The target is a Fido domain-containing protein from the Sinorhizobium/Ensifer group.

Target sequence: MKPISFDALVQAHDLTIKRHGGLPGIRDEGAIRGAIARPVNVALYEDDVTAGRLAAAVCVGIAKAYGFTDGNKRAALFALAMQLLILGFKLDASQKDTRDVIWAVADGNIGEAELAVWVDAHLLPTDH

Starting nanobody binder, numbered sequentially along the chain: QVQLVESGGGLVQAGGSLRLSCAASGFTFGIMWSGWYRQAPGKQRELVAAIFYGGSTIYADFVKGRFTISRGNAKNTVYLQMNSLSVEDTAVYYCATAIYLRDMWEDELYWGQGTQVTVSS

The predicted pose of the binder on its target:
Amino acid sequence: MKPISFDALVQAHDLTIKRHGGLPGIRDEGAIRGAIARPVNVALYEDDVTAGRLAAAVCVGIAKAYGFTDGNKRAALFALAMQLLILGFKLDASQKDTRDVIWAVADGNIGEAELAVWVDAHLLPTDH
Amino acid sequence: QVQLVESGGGLVQAGGSLRLSCAASGFTFGIMWSGWYRQAPGKQRELVAAIFYGGSTIYADFVKGRFTISRGNAKNTVYLQMNSLSVEDTAVYYCATAIYLRDMWEDELYWGQGTQVTVSS
């Protein structure tokens, strides 16, 4: 099980701040690295691990770590997509629904387990 | 002023069905998602089902297959069709609706007053 790249996530975050606004920078690098490691721990510790479970773990981890100054929810969206690509998938859902689902999860209104099931229901294997 | 109007609760025999309704009004920007939560005495409020503007749905594990969330034609009314009810489904059911704010990156969550569902054996 391969985690997402810290440097790649930071680059994606920097780009989204430039395009959509917010304050740049990292508030807590350790929190971000810890969140990136969550899927590795899930894969070691749990049986019957799905791609949705692994992607949800890093997504929620980034959203709730508050490791970036701004754009933590946007970074969580990128982390989810990046983790799925590493696992050989992309989401088969609209960008609008994907964002809105992640926002509801980040705000604590929908759980991490429910996110995992939703992701698993919307997997599309990459052509490559 | 955002208002949520709930209806459809009541008393029903085990194995029976109920349909809950919630109508939202008074918002300037669109609905991000709507959902139903429930709270039994002495328990925490828990998600039952949610439906997102683009049509995606999420169900709690305990209700999969028995309940269906849907929206009316105008998309400002949400329904919860509850079938095969059991005593464990007895709770106050709350409508929740998240409304976009101006920038579409933020939302505000509103709650209904709750409607009692009681399932007798």
């Amino acid at each position: 099980m391969k985690p997402i790249s810290f440097d790649a996530l930071v680059q994606a975050h920097d780009l989204t701040i430039k395009r959509h606004g917010g304050l740049p920078g990292i508030r807590d690098e350790g929190a971000i690295r810890g969140a990136i490691a969550r899927p590795v721990n899930v894969a070691l510790y749990e049986d019957d691990v799905t791609a949705g479970r692994l992607a949800a773990a890093v997504c929620v981890g980034i959203a709730k770590a508050y490791g970036f100054t701004d754009g933590n929810k946007r970074a969580a969206l990128f982390a989810l997509a990046m983790q799925l690509l590493i696992l050989g998938f992309k989401l088969d859902a609209s960008q609008k629904d994907t964002r809105d689902v992640i926002w509801a999860v980040a705000d604590g209104n929908i759980g991490e387990a429910e996110l995992a099931v939703w992701v698993d229901a919307h997997l599309l294997p990459t052509d490559h | 002023q955002v208002q949520l109007v709930e209806s459809g609760g009541g008393l029903v025999q085990a194995g029976g069905s109920l349909r809950l309704s919630c109508a939202a009004s008074g918002f300037t920007f669109g609905i991000m998602w709507s959902g139903w939560y429930r709270q039994a005495p002495g328990k925490q409020r828990e998600l039952v089902a949610a439906i997102f503007y683009g049509g995606s749905t999420i169900y709690a594990d305990f209700v999969k297959g028995r309940f269906t969330i849907s929206r009316g034609n105008a998309k400002n009314t949400v329904y919860l069709q509850m079938n095969s009810l059991s005593v464990e489904d007895t709770a106050v059911y709350y409508c929740a609706t998240a409304i976009y704010l101006r920038d579409m990156w933020e939302d505000e969550l509103y709650w209904g007053q709750g409607t009692q569902v009681t399932v007798s054996s």

All structures and outcomes here are computed predictions, and none has been measured in a lab.

## Trial 1: Ile58

What happens on mutating the binder's Ile58 to Trp, in CDR2?

Prediction: Affinity is expected to fall sharply, so the starting sequence remains the working design. Ile58 nestles against the target's Val101, Ile110, Glu114 and Trp118, whereas the Trp variant cannot be placed reliably. This largely hydrophobic patch probably lacks room for an indole ring.

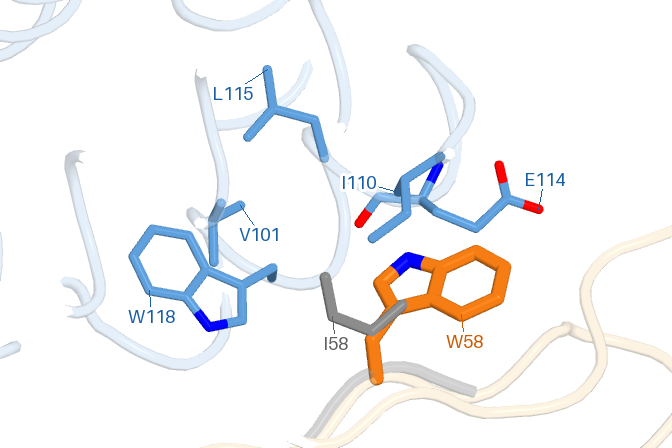
Ile58 (gray) to Trp (orange), overlaid on the earlier pose, with target Val101, Ile110, Glu114 and Trp118 in blue. In every panel, a dashed line is a polar contact in that particular model; the text follows the consensus of the predictions, so the two can differ.

## Trial 2: Tyr100

How does the binder fare with Tyr100 to Val, in CDR3?

Prediction: It is predicted to bind more weakly, and Tyr stays. Tyr100 lies against the target's Lys96 and Asp100 and hydrogen bonds to them. The variant's pose is uncertain, but a short, nonpolar Val presumably cannot reproduce that fit.

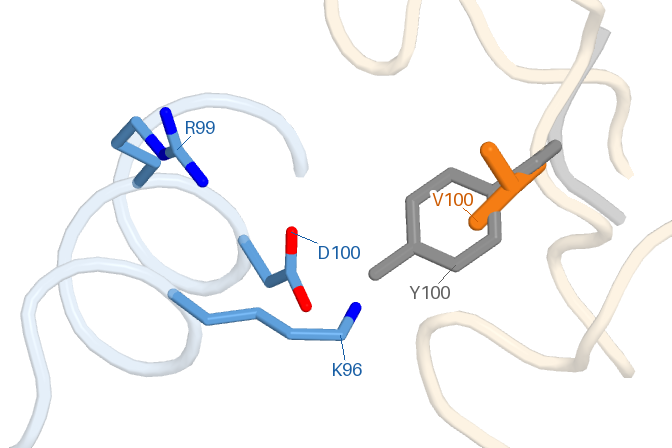
Tyr100 to Val, with target Lys96, Arg99 and Asp100.

## Trial 3: Phe52

What does the CDR2 mutation Phe52 to Val do?

Prediction: It is expected to hurt badly and is dropped. Phe52 covers the target's Asp100, Val101, Ala104 and Ile110, and with Val no dependable complex emerges. The broad ring likely fills a surface that a small branched side chain cannot span.

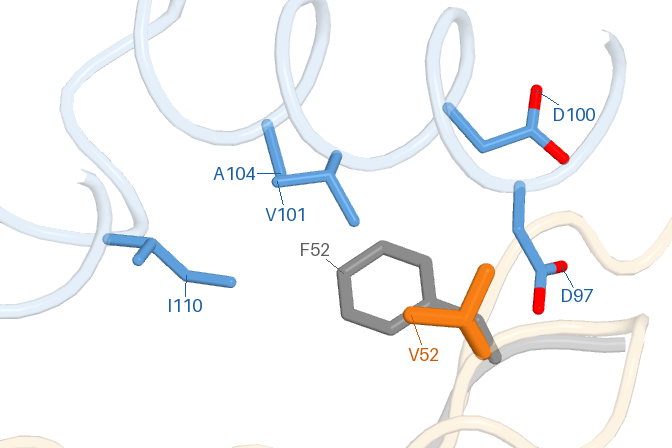
Phe52 to Val, overlaid on the earlier pose, with target Asp100, Val101, Ala104 and Ile110.

## Trial 4: Gly55

What follows from Gly55 to His, in the binder's CDR2?

Prediction: Modelled affinity holds about level, and the working design keeps Gly. Either residue only grazes the target's Asp97, so the added ring seems to be tolerated without finding a useful partner.

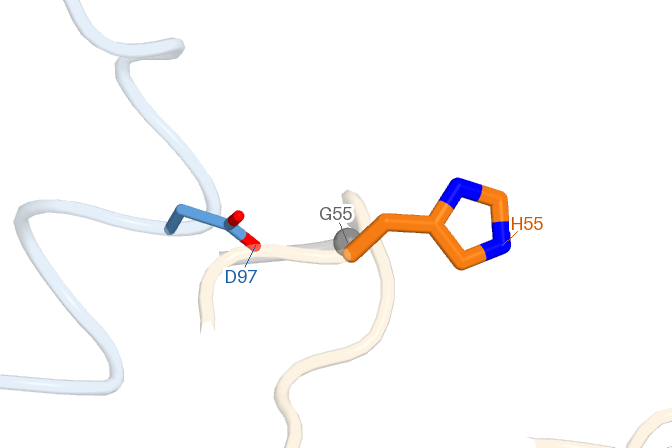
Gly55 to His, with target Asp97.

## Trial 5: Ser56

How does Ser56 to Lys, also in CDR2, affect the binder?

Prediction: Predicted affinity falls steeply, so Ser is retained. Ser56 sits against the target's Asp97, hydrogen bonding through backbone and side chain, while the Lys variant has no trustworthy pose. A positive charge might seem to suit Asp97, but a small, close-fitting hydroxyl apparently matters more.

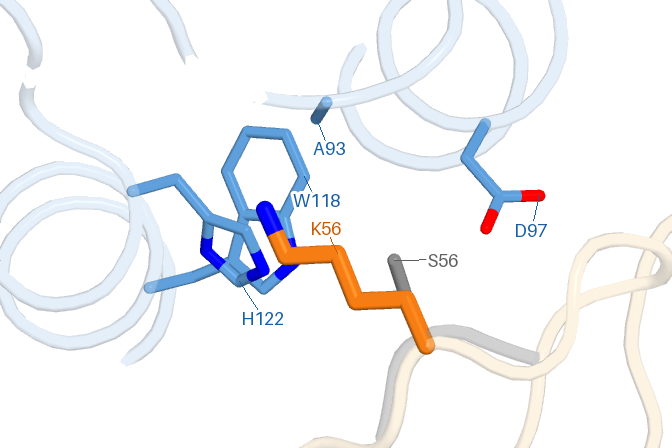
Ser56 to Lys, overlaid on the earlier pose, with target Asp97, Trp118 and His122.

## Trial 6: Asp107

What is the effect of mutating the binder's Asp107 to His, in CDR3?

Prediction: Predicted affinity rises, and His107 enters the working design. The binder's Asp sits near the target's own Asp107, pairing like charges. His only brushes target Asp107 and Asn109, so the benefit probably comes from relieving repulsion.

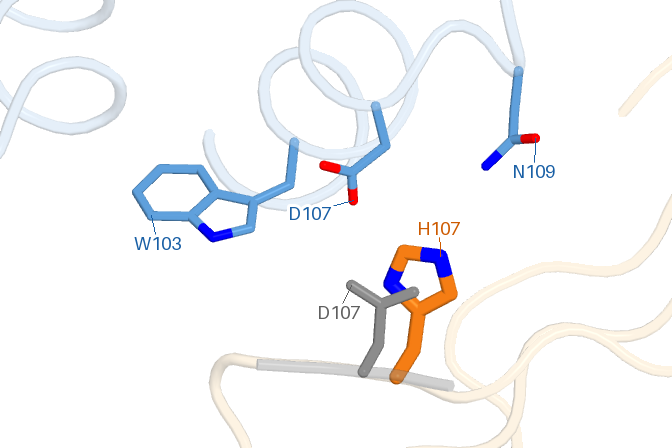
Binder Asp107 to His, with target Trp103, Asp107 and Asn109.

## Trial 7: Tyr53

What comes of Tyr53 to Asp, in CDR2?

Prediction: The variant is predicted to bind more tightly, so Asp53 is carried forward with His107. Tyr53 rests against the target's Lys96, whereas Asp forms a salt bridge with it. An opposite charge appears to suit this lysine better than an aromatic ring does.

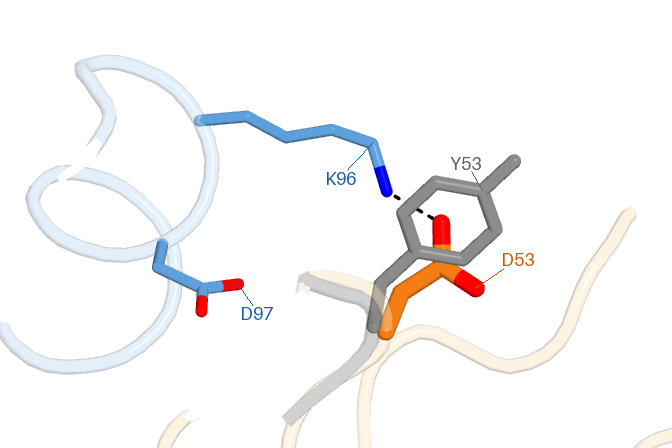
Tyr53 to Asp, with target Lys96 and Asp97.

## Trial 8: Leu109

How does the working design respond to Leu109 to Asp, in CDR3?

Prediction: Computed affinity falls a long way, and Leu stays. Leu109 hardly meets the target's Asn109, while Asp hydrogen bonds to it, and binder His107 gains a hydrogen bond to target Asp107. However, binder Glu106 loses its salt bridge to target Lys73, along with its unfavorable closeness to target Asp107. The added charge may rearrange the loop at a cost the new bonds cannot repay.

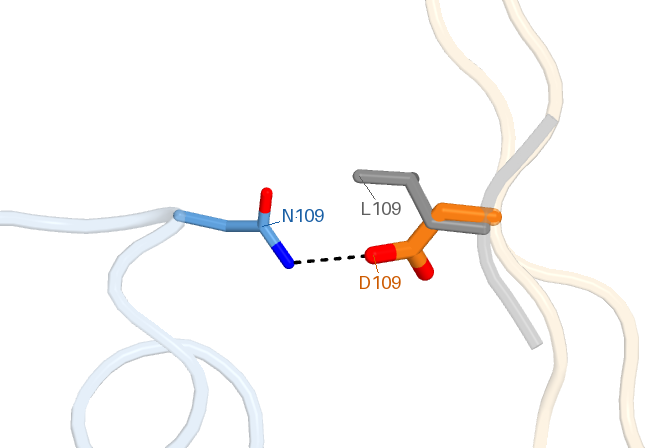
Binder Leu109 to Asp, with target Asn109.

## Trial 9: Ser56

What does Ser56 to Tyr do in the binder's CDR2?

Prediction: A large fall in affinity is expected, and the mutation is set aside. Ser56 hydrogen bonds to the target's Asp97 and here fits against both Asp97 and Trp118. With Tyr the binding arrangement is unresolved. Like Lys, it is probably too large for this spot.

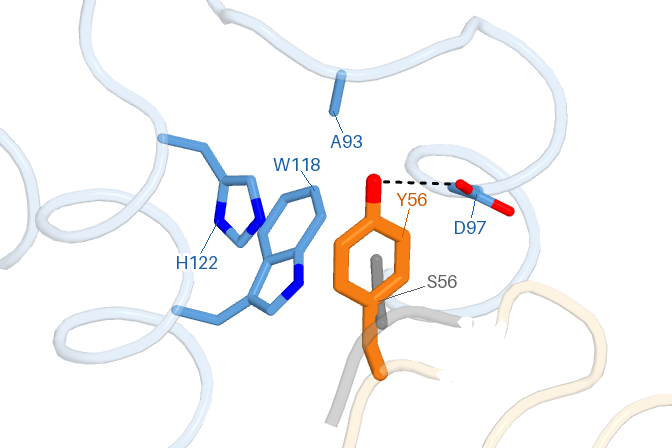
Ser56 to Tyr, with target Asp97, Trp118 and His122.

## Trial 10: Thr57

What happens with the CDR2 mutation Thr57 to Ser?

Prediction: It is expected to hurt, so Thr remains. Both residues make only glancing contact with the target's Trp118, and the variant adds a hydrogen bond between binder His107 and target Asp107. These contacts do not explain the loss.

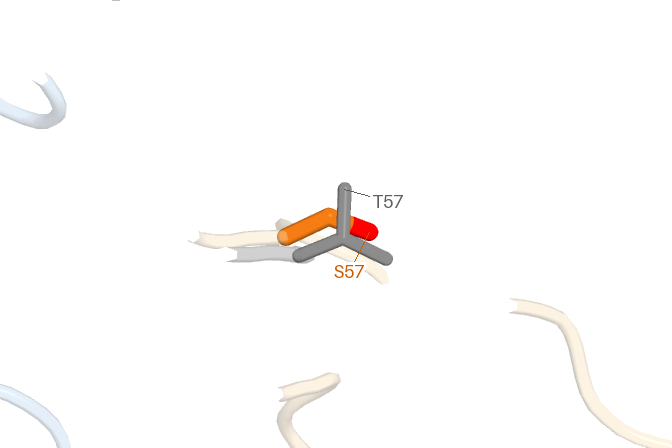
Thr57 to Ser, with no target residue near enough to draw.

## Trial 11: Met104

How does the binder fare with Met104 to Glu, in CDR3?

Prediction: Predicted affinity is essentially unchanged, and Met is kept. A backbone hydrogen bond to the target's Arg99 gives way to a salt bridge, and binder His107 gains a hydrogen bond to target Asp107. Meanwhile, binder Glu106 loses both its salt bridge to target Lys73 and its proximity to target Asp107. The gains and losses may cancel.

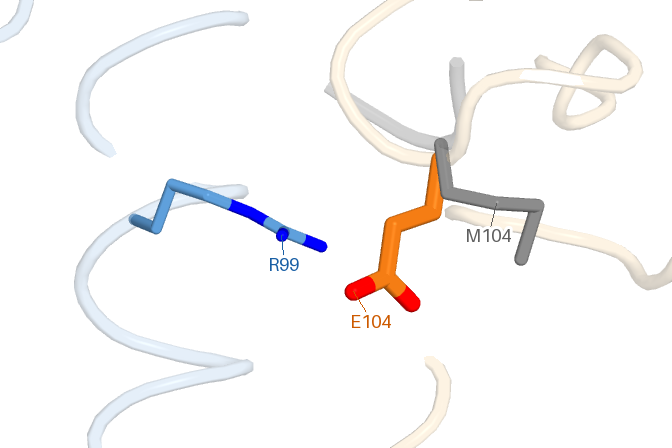
Met104 to Glu, with target Arg99.

## Trial 12: Met32

What follows from Met32 to Ala, in CDR1?

Prediction: Predicted affinity rises sharply, and Ala32 joins Asp53 and His107 in the working design. Met32 presses against the target's Asp100, which Ala scarcely reaches. Binder His107 now lies against Asp100 and hydrogen bonds to it. Binder Asp53 also settles against target Lys96, although binder Tyr100 loses its hydrogen bond to that lysine. Removing the bulky Met plausibly lets a better polar partner reach Asp100.

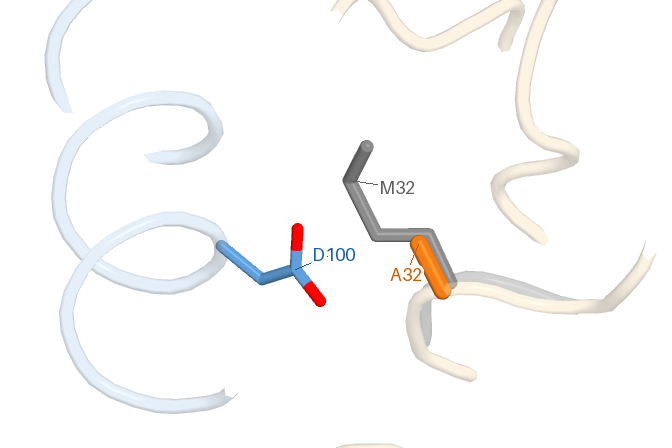
Met32 to Ala, with target Asp100.

## Trial 13: Tyr59

What is the effect of Tyr59 to Ser, in CDR2?

Prediction: The variant is predicted to bind about as well as the working design, which keeps Tyr. Neither side chain does more than skim the target's Glu114, suggesting that the ring contributes little.

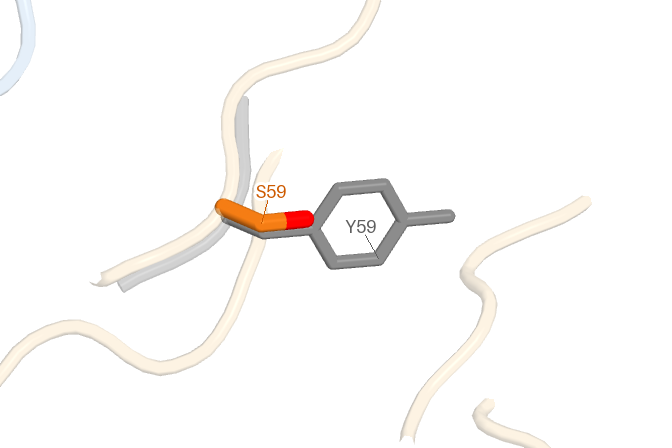
Tyr59 to Ser, with no target residue close enough to show.

## Trial 14: Ser56

What does Ser56 to Lys do in a binder now carrying Ala32, Asp53 and His107?

Prediction: Predicted affinity falls, and Ser stays. Ser56 hydrogen bonds to the target's Asp97 and Trp118, while Lys gives up those bonds and leans on target His122. Packing is also lost between binder Ile58 and target Val101, and between binder Asp53 and Tyr100 and target Lys96, though Tyr100 regains its hydrogen bond there. The long side chain seems to loosen the surrounding fit.

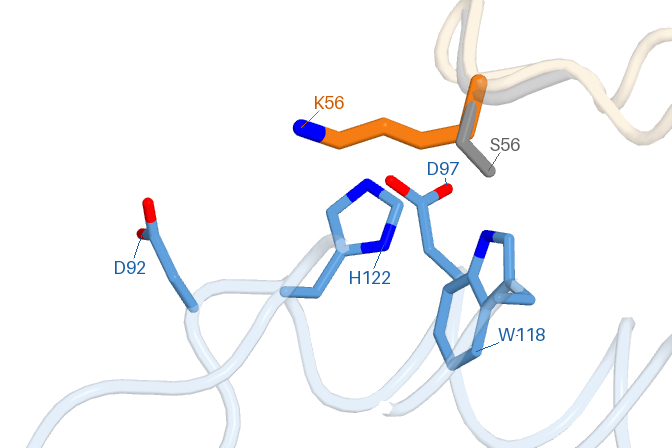
Ser56 to Lys, with target Asp97, Trp118 and His122.

## Trial 15: Tyr100

What comes of mutating the binder's Tyr100 to Trp, in CDR3?

Prediction: This is expected to hurt greatly and is not adopted. Like Tyr, Trp lies against the target's Lys96 and Asp100 and hydrogen bonds to Asp100, so the contacts leave the drop unexplained. With Val also losing ground, the site may favor Tyr's particular size and shape.

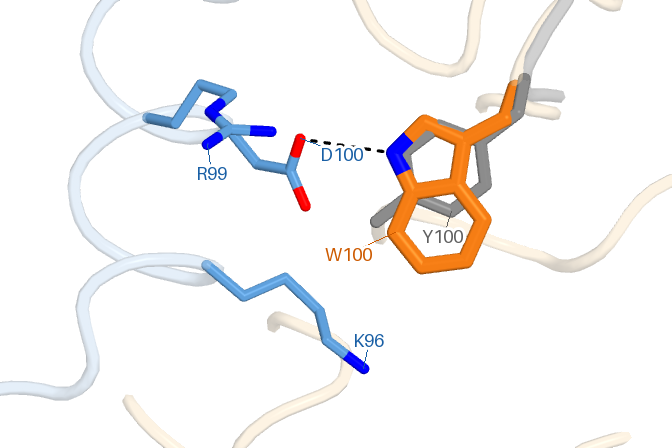
Tyr100 to Trp, with target Lys96, Arg99 and Asp100.

## Trial 16: Phe52

How does Phe52 to Ile, in CDR2, affect the binder?

Prediction: It is predicted to bind far more weakly, so Phe remains. Phe52 still spans the target's Asp100, Val101, Ala104 and Ile110, and the Ile variant finds no convincing placement. As with Val, hydrophobicity alone appears unable to replace the flat ring.

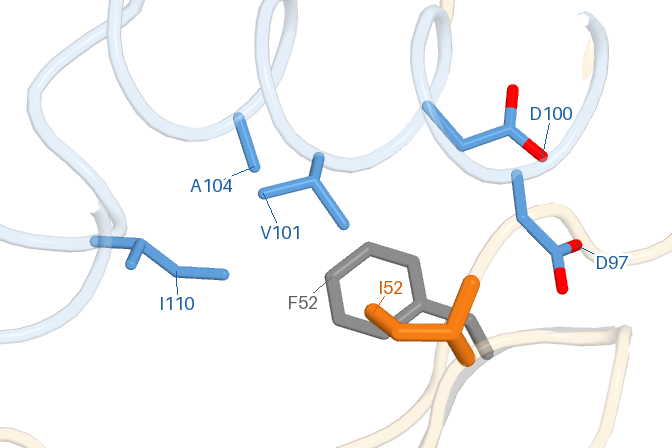
Phe52 to Ile, with target Asp100, Val101, Ala104 and Ile110.

## The resulting design

The best design overall carries Met32 to Ala, Tyr53 to Asp and Asp107 to His. It is predicted to bind far more tightly than the start, and its interface is modelled with confidence.

Final sequence: QVQLVESGGGLVQAGGSLRLSCAASGFTFGIAWSGWYRQAPGKQRELVAAIFDGGSTIYADFVKGRFTISRGNAKNTVYLQMNSLSVEDTAVYYCATAIYLRDMWEHELYWGQGTQVTVSS

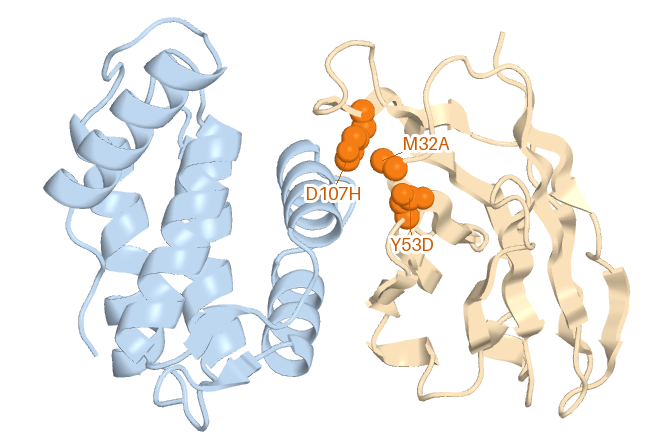
The whole final complex, with the target pale blue, the binder pale orange and the side chains that differ from the start as orange spheres.

## What does this target want from a binder?

The predictions favor a closely fitted hydrophobic center, with binder Phe52 and Ile58 together covering target Val101, Ala104, Ile110 and Trp118. Position 52 does best with the aromatic ring and position 58 with the compact aliphatic side chain. Alongside them, the small hydroxyl of binder Ser56 suits target Asp97 and Trp118, and binder Tyr100 suits target Lys96 and Asp100. The binder's Trp33, Tyr37, Leu47 and Trp105 also contact the target, though no trial tests them.

Around this center, the predictions favor an acid at binder position 53 to meet target Lys96, His in place of an acid at 107, and a small residue at 32, which appears to give His107 access to target Asp100. The salt bridge from binder Glu106 to target Lys73 may also be worth preserving, although no variant isolates it.

In the binder, they disfavor long or bulky residues at 56, Trp at 58, Val or Ile at 52, Val or Trp at 100, Ser at 57 and Asp at 109. The mutations tried at 55, 59 and 104 make little predicted difference. A new hydrogen bond or salt bridge does not by itself ensure higher predicted affinity, so it is best weighed against what shifts elsewhere in the interface.